Mutating a minibinder against a bacterial nucleotidyltransferase domain-containing protein

The target was a bacterial nucleotidyltransferase domain-containing protein, modelled with this sequence: MTSSEIKERIARYCAGKTEIAACCLFGSHAAGRNRPGSDLDVAFFLDASVPISSYNDFRFTVIAELGRITRLDVHPLIMNNAGELVLDQVFRKGTCLYQRDPEALRAFRSRRLPMIAEFSYYVAMMRSKLKQRYGDQAHG

The starting minibinder had this sequence: HIEDLEEELEELAERIREDIEEIEKEVLEEFEERFEKRKGNEEENERKKRIKEQLKSLFSDLDRVFEKKAKEMIEEILEEEKQ

The predicted pose of the binder on its target:
């Protein structure tokens, strides 16, 4: 199954579910560095009406249904309550495959970007200090 | 001989762990200093709390990953020395 076929099947799956407002591919599949059998990292932005108490059921359903459709191990991320690190990866390196409500996704991104940016400042500081202490020895 | 190598590798791993703790202290001190320069209100206090929790979680994850990797590398080195 080609990368294009996988992306098309994901988009069709999302179109059939009203609770999905947007869906983005991230990780190795988004970067084009996936190997045969690579896990599928998929980020879902859910409609505001979906209660957080249903998020686990949503994850299990998607793992089973999309796993059958793509023949891959699916690792779903729910963007609505995701942490800053992984959400930054989705926004910077992800490929959006489906958007039923692009304005809602854009507004969500605008609300989360300030916190992501502030957290990233401290992550960069940590990375710089690690590189200062171990930069020449990191090749191992 | 192999017990001396194992001890030296464990001491190196402990020093690196201490450096990670020192880096965490430095990052958190900078974080606290930057927030002291900002006007406090309930919204800013909640923002500070969330960022601090995420930073502490980040360093906890770093320590856990390093400990696991260090153990794996030490075991690999010691197995190669047997050969």
């Amino acid at each position: 199954m080609t990368s294009s076929e996988i992306k098309e099947r994901i988009a069709r799956y999302c179109a059939g579910k009203t609770e999905i407002a947007a869906c983005c591919l991230f990780g190795s599949h988004a970067a084009g560095r996936n190997r045969p059998g690579s896990d599928l990292d998929v980020a879902f932005f859910l409609d505001a009406s979906v209660p957080i108490s249903s998020y686990n059921d949503f994850r299990f359903t998607v793992i089973a249904e999309l796993g059958r459709i793509t023949r891959l191990d699916v690792h779903p991320l729910i963007m609505n309550n995701a942490g800053e690190l992984v959400l930054d990866q989705v926004f910077r390196k992800g490929t959006c495959l489906y958007q039923r409500d692009p304005e809602a996704l854009r507004a969500f991104r605008s609300r989360r970007l300030p916190m992501i940016a502030e957290f990233s400042y401290y992550v960069a500081m940590m990375r710089s200090k690690l590189k200062q202490r171990y930069g020449d020895q990191a090749h191992g | 001989h192999i017990e001396d190598l194992e001890e030296e590798l464990e001491e190196l791993a402990e020093r690196i762990r201490e450096d990670i703790e020192e880096i965490e202290k430095e990052v958190l001190e900078e974080f606290e200093e930057r927030f002291e320069k900002r006007k406090g209100n309930e919204e800013e206090n909640e923002r500070k709390k969330r960022i601090k929790e995420q930073l502490k979680s980040l360093f906890s994850d770093l320590d856990r990953v390093f400990e696991k990797k260090a153990k794996e590398m030490i075991e690999e080195i010691l197995e190669e020395e047997k050969q």

All structures and effects described here were computed predictions, and none was checked by experiment.

The first variant, E30T+L58W, was predicted to be severely damaging relative to the starting design, which remained the parent. In the parent, binder E30 lay against target M125, and binder L58 against target F119 and M126. The variant could not be placed reliably on the target, so its contacts were unknown. Tryptophan may have fitted poorly in the leucine's place, or threonine may have weakened the first helix, but the two effects could not be separated.

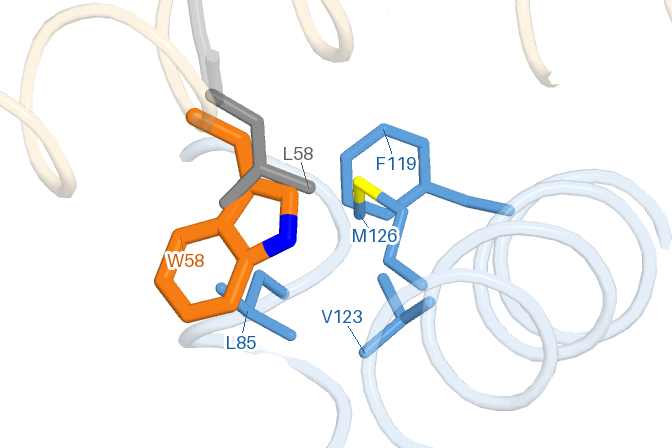
Binder L58W is shown with target L85, F119, V123 and M126, with the old side chain in gray, the new one in orange and target residues in blue. Each close-up shows one of several predicted models, with close polar atoms joined by dashes; the text follows the consensus of the predictions, so the two can differ.

For I23L+L58I, predicted affinity decreased sharply. Binder I23 had nestled among target M126, K129, L130 and R133, and the variant gave no dependable pose for comparison. Leucine and isoleucine differ only in where they branch, so the result suggested that shape mattered at one or both positions, beyond simply being nonpolar.

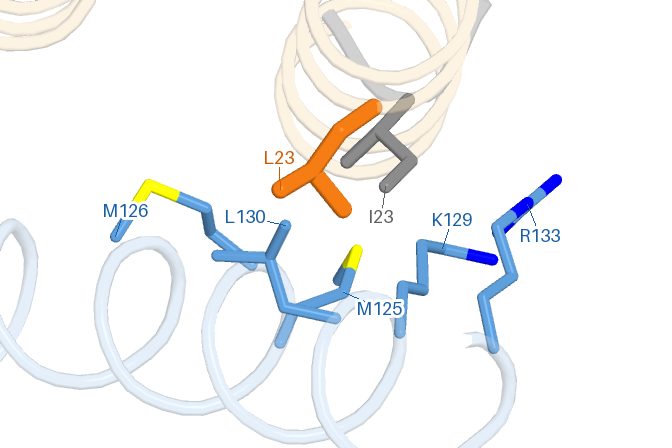
Binder I23L is laid onto the parent's pose beside target M125, M126, K129, L130 and R133.

I23G+F31R was predicted to destabilize the complex greatly, and no clear binding arrangement emerged. Glycine removed the side chain from binder position 23 and is also a poor helix former. Arginine put a charge where binder F31 had rested on target Y122. Either change could plausibly have disrupted the nonpolar packing.

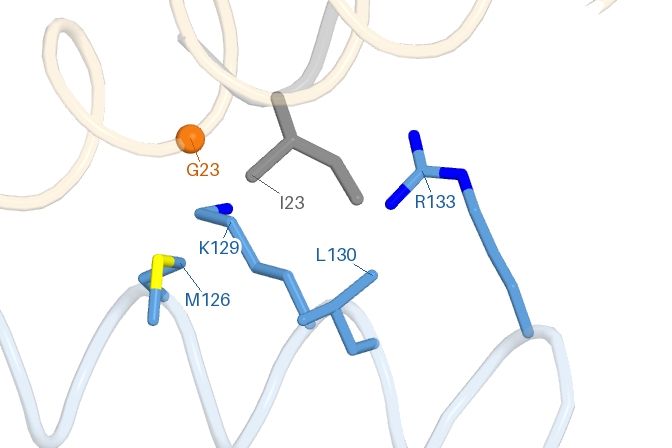
Binder I23G is overlaid on the parent's pose with target M126, K129, L130 and R133.

The predicted effect of I16E+E30R was strongly negative. Binder I16 had contacted target Y134, and binder E30 had contacted target M125, but the placement of their replacements was uncertain. One mutation charged a nonpolar contact, while the other reversed a charge facing the helix that carries target K129 and R133. Both were possible causes.

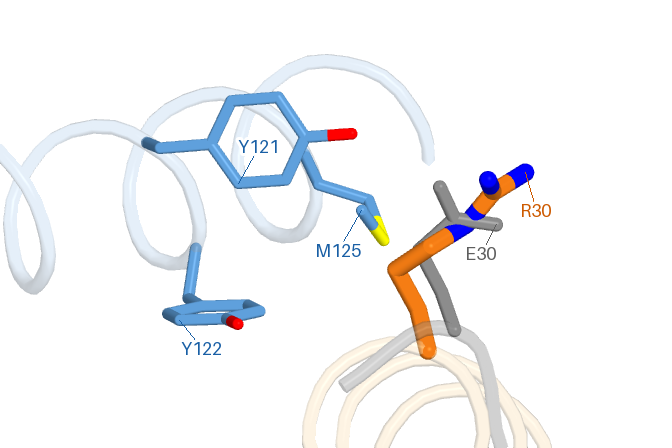
Binder E30R is shown with target Y121, Y122 and M125.

I16V+E30V was predicted to be tolerated but offered no gain, so the parent stayed. Binder V16 still met target Y134, and binder V30 still met target M125. Elsewhere, binder Q54 gained hydrogen bonds to target E84, while binder L58 lost contact with target F119. A small nonpolar side chain apparently preserved enough packing at both mutated positions.

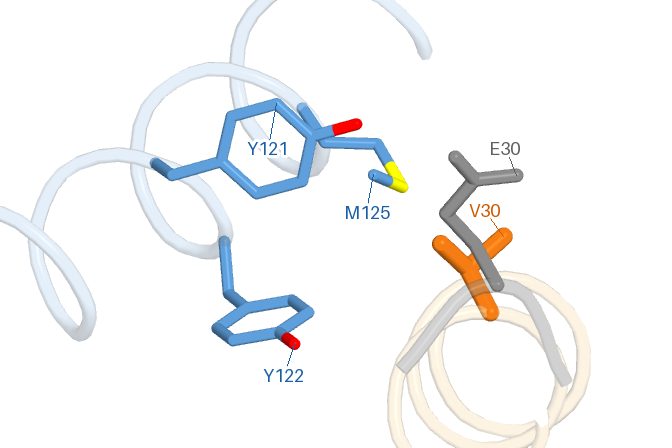
Binder E30V appears beside target Y121, Y122 and M125.

With F31L+K69N, predicted affinity increased, and this variant became the parent. Binder L31 kept the contact with target Y122. Its neighbour E30 gained a hydrogen bond to target Y121 and packing against Y122, although binder L58 lost touch with target F119. Binder position 69 had no stable target contact before or after. The smaller leucine may have let the first helix settle against the tyrosines, but neither mutation was tested alone.

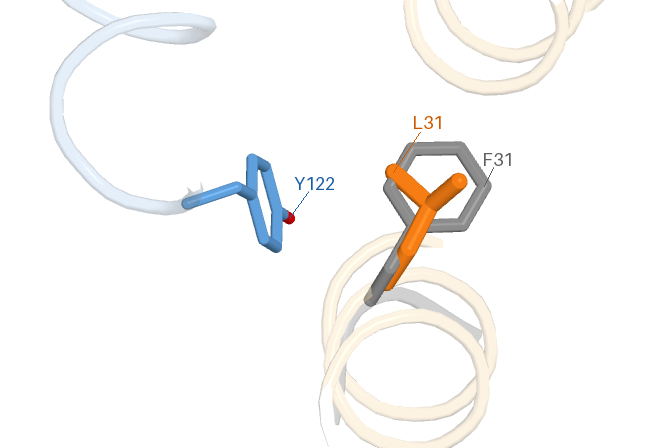
Binder F31L is shown with target Y122.

E30Y was predicted to be highly damaging. In the parent, binder E30 hydrogen-bonded to target Y121 and lay against Y122 and M125, whereas the variant had no trustworthy pose. As a single mutation, it tied the loss to position 30. Since valine had been tolerated earlier, the bulky ring seemed a likelier problem than the missing charge alone.

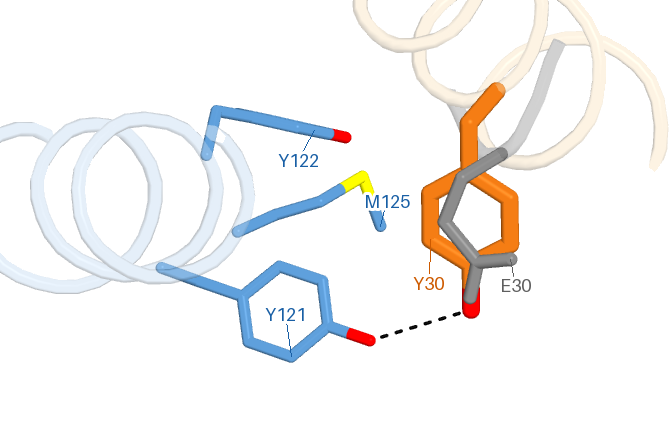
Binder E30Y is drawn with target Y121, Y122 and M125.

R34L+L62M had a large negative predicted effect. Binder R34 had lain along target Y121 and Y122 and hydrogen-bonded to Y122, while binder L62 only grazed target L130. The model could not position the variant with confidence. Leucine lacks arginine's reach and hydrogen-bonding tip, which made R34L the more obvious suspect without clearing L62M.

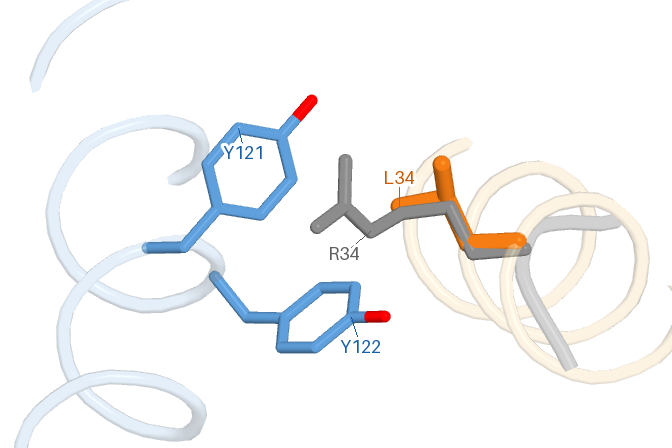
Binder R34L is laid onto the parent's pose next to target Y121 and Y122.

L31A was predicted to destabilize the complex. Binder A31 still touched target Y122, but the surrounding contacts shifted. Binder E30 lost its hydrogen bond to target Y121, binder R34 switched its hydrogen bond from target Y122 to Y121, and binder F35 parted from target E118. Alanine was probably too small to support this cluster, which pointed to a medium-sized nonpolar side chain at position 31.

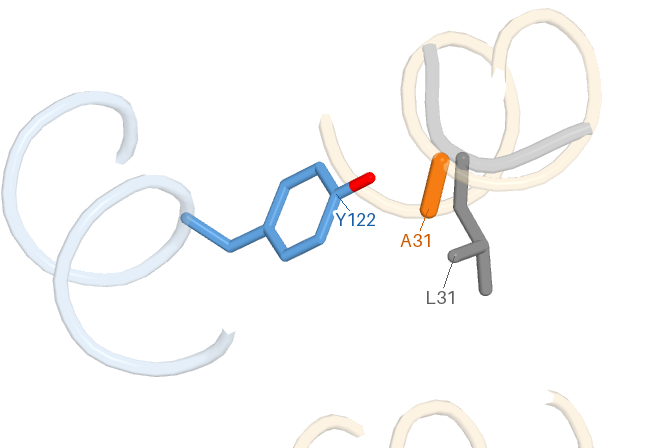
Binder L31A appears with target Y122.

I51M was predicted to be advantageous and was carried into the parent. On the binder's second helix, I51 had contacted target M115, E118 and Y122. M51 kept these and also reached target E84 and F119. Binder R50 and Q54 came against target G83, and Q54 gained a hydrogen bond to the backbone of target L85. The longer, unbranched methionine seemed to span the space between two target helices. That apparently outweighed the loss of binder R34's hydrogen bond to target Y122, binder R47's salt bridge to target E118 and binder L58's contact with target M126.

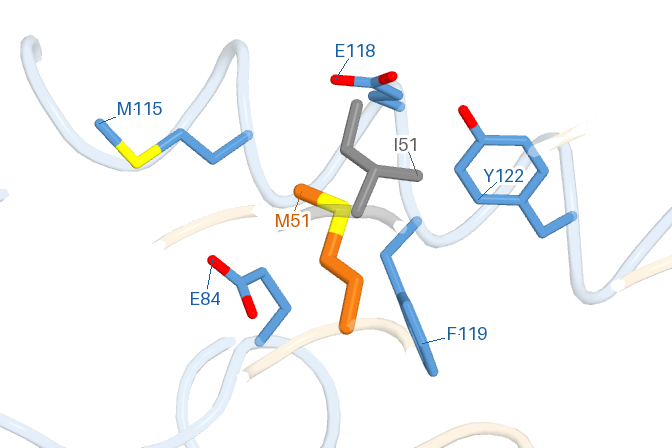
Binder I51M is shown among target E84, M115, E118, F119 and Y122.

Predicted affinity decreased with R50K+L55M. Binder R50 had touched target G83 and formed a salt bridge with E84, despite lying near the positive target R112. K50 kept the charge but merely brushed target N81. Binder M55 retained the leucine's contacts with target F119 and Y122 and added V123. The lost salt bridge was therefore the likelier cause, a reminder that lysine does not always substitute for arginine.

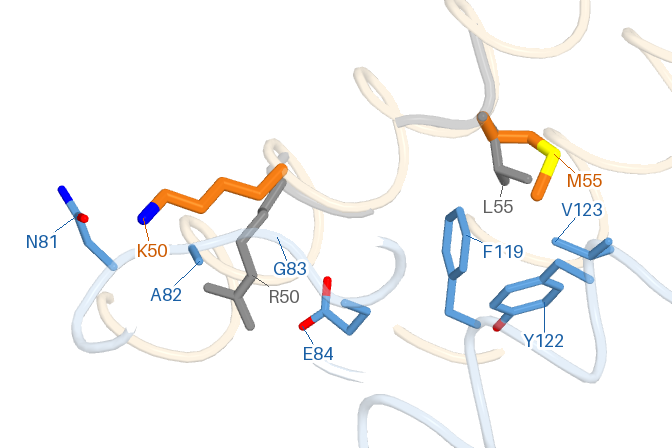
Binder R50K and L55M are shown with target N81, A82, G83, E84, F119, Y122 and V123.

E30L+L62R was predicted to destabilize the complex severely. Binder L30 touched target Y122 and M125, where the glutamate had touched Y121 and M125. Binder L62 had by now settled against target L130, but R62 found no lasting partner. Binder I23 also lost contact with target R133, and binder E26 lost its packing against target K129 and its salt bridge to R133, though binder V27 gained contact with K129. A new positive charge near this basic stretch may have disturbed it, and E30L may also have contributed.

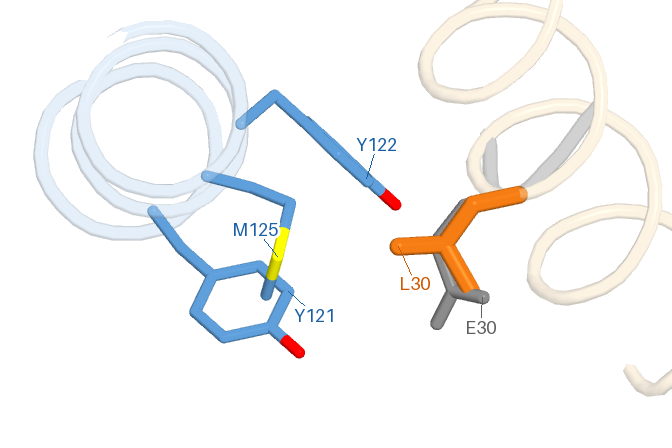
Binder E30L is drawn beside target Y121, Y122 and M125.

The predicted effect of R47T+A70I was positive, and both mutations joined the parent. Binder T47 lay against target M115 as the arginine had, and binder Q54 gained packing against target E84. Binder position 70 made no consistent target contact with either side chain. These small changes did not fully explain the gain. Less positive charge near target R111 and R112 was one possible reason, and better packing within the binder was another.

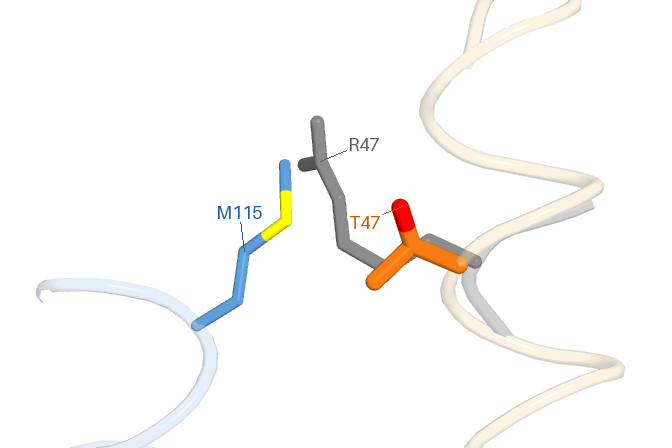
Binder R47T is shown with target M115.

L12Q left predicted affinity essentially unchanged and was not kept. Neither leucine nor glutamine at this position in the binder's first helix engaged the target steadily, consistent with a site outside the interface.

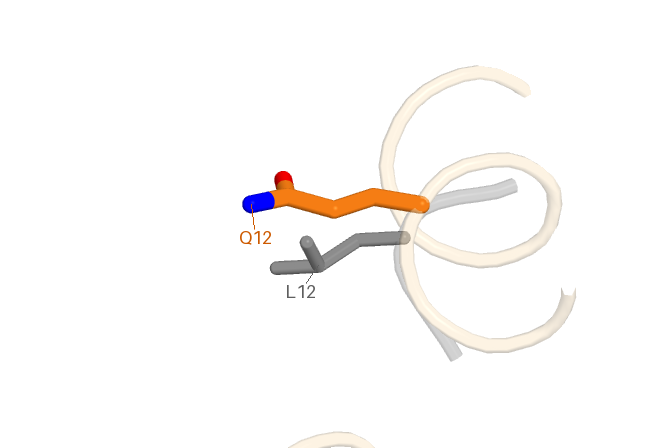
Binder L12Q is shown with no target residue near enough to draw.

M73N was predicted to be neutral, so the parent stood. Binder position 73, on the second helix, had no regular target partner in either form. Binder D19 exchanged its packing against target R133 for a salt bridge with the same residue, to no evident benefit.

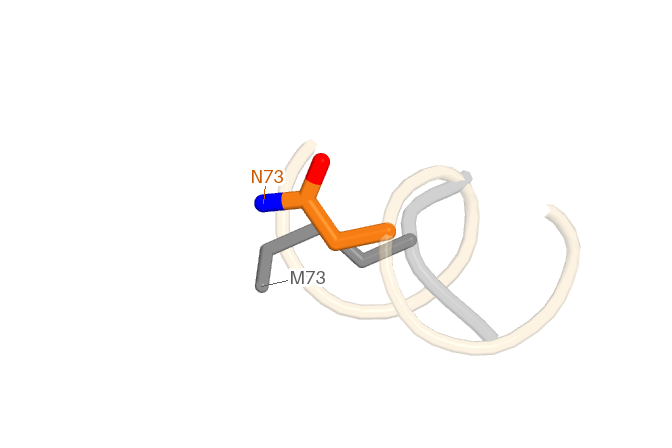
Binder M73N is shown with no target residue within drawing range.

I16F was predicted to be tolerated, without improving on the parent. Binder F16 rested against target Y134 as the isoleucine had. Binder E22 gained packing against target R133, while binder E30 lost it with target Y122. Together with the earlier valine, this suggested that position 16 accepted nonpolar side chains of various sizes.

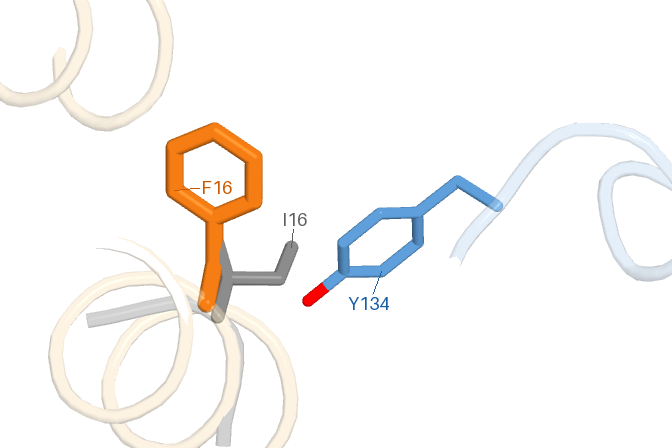
Binder I16F appears next to target Y134.

The best design overall carried F31L+R47T+I51M+K69N+A70I. Its interface was modelled with confidence, and its predicted affinity was far above that of the starting design. Its sequence was: HIEDLEEELEELAERIREDIEEIEKEVLEELEERFEKRKGNEEENETKKRMKEQLKSLFSDLDRVFEKNIKEMIEEILEEEKQ

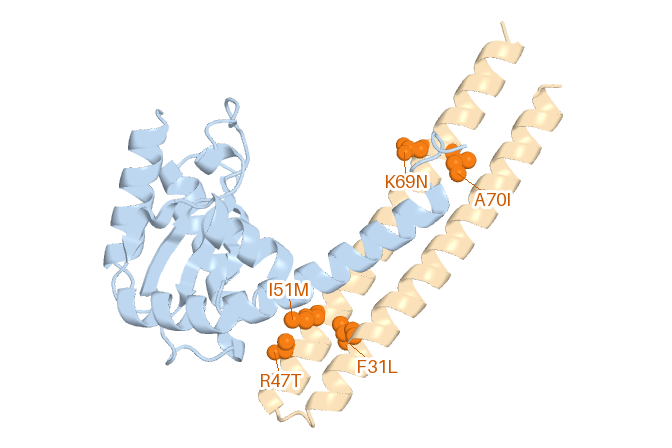
The final complex is shown with the target in pale blue, the binder in pale orange and the side chains that differ from the start as orange spheres.

For this target, the predictions favored two binder helices presenting a nonpolar face to the target's helical stretch from M115 to Y134. Binder L31, M51, L55 and L58 covered target F119 and Y122, with the clearest support for a flexible methionine at 51 and for leucine over alanine at 31. Further along, binder I23, V27, F59 and L62 covered target M125, M126 and L130. Binder position 16 accepted isoleucine, valine or phenylalanine against target Y134.

Around that face, the favored design placed matching polar groups. Binder E22 and E26 paired with target R133, E26 also with K129, and binder D19 hydrogen-bonded to target Y134. Binder E30 and R34 met target Y121 and Y122. Binder R38 paired with target E118, binder E43 with target R111, and binder R50 and Q54 engaged target E84, while threonine sufficed at binder position 47. Several of these residues were never mutated, so their roles rested on modelled contacts alone.

The predictions argued directly against tyrosine at binder position 30 and alanine at 31. Less certainly, because the mutations came in pairs, they discouraged reshaping binder I23 or L58, replacing R34 or R50, putting threonine, arginine or leucine at 30, and introducing charge at the nonpolar positions 16, 31 and 62.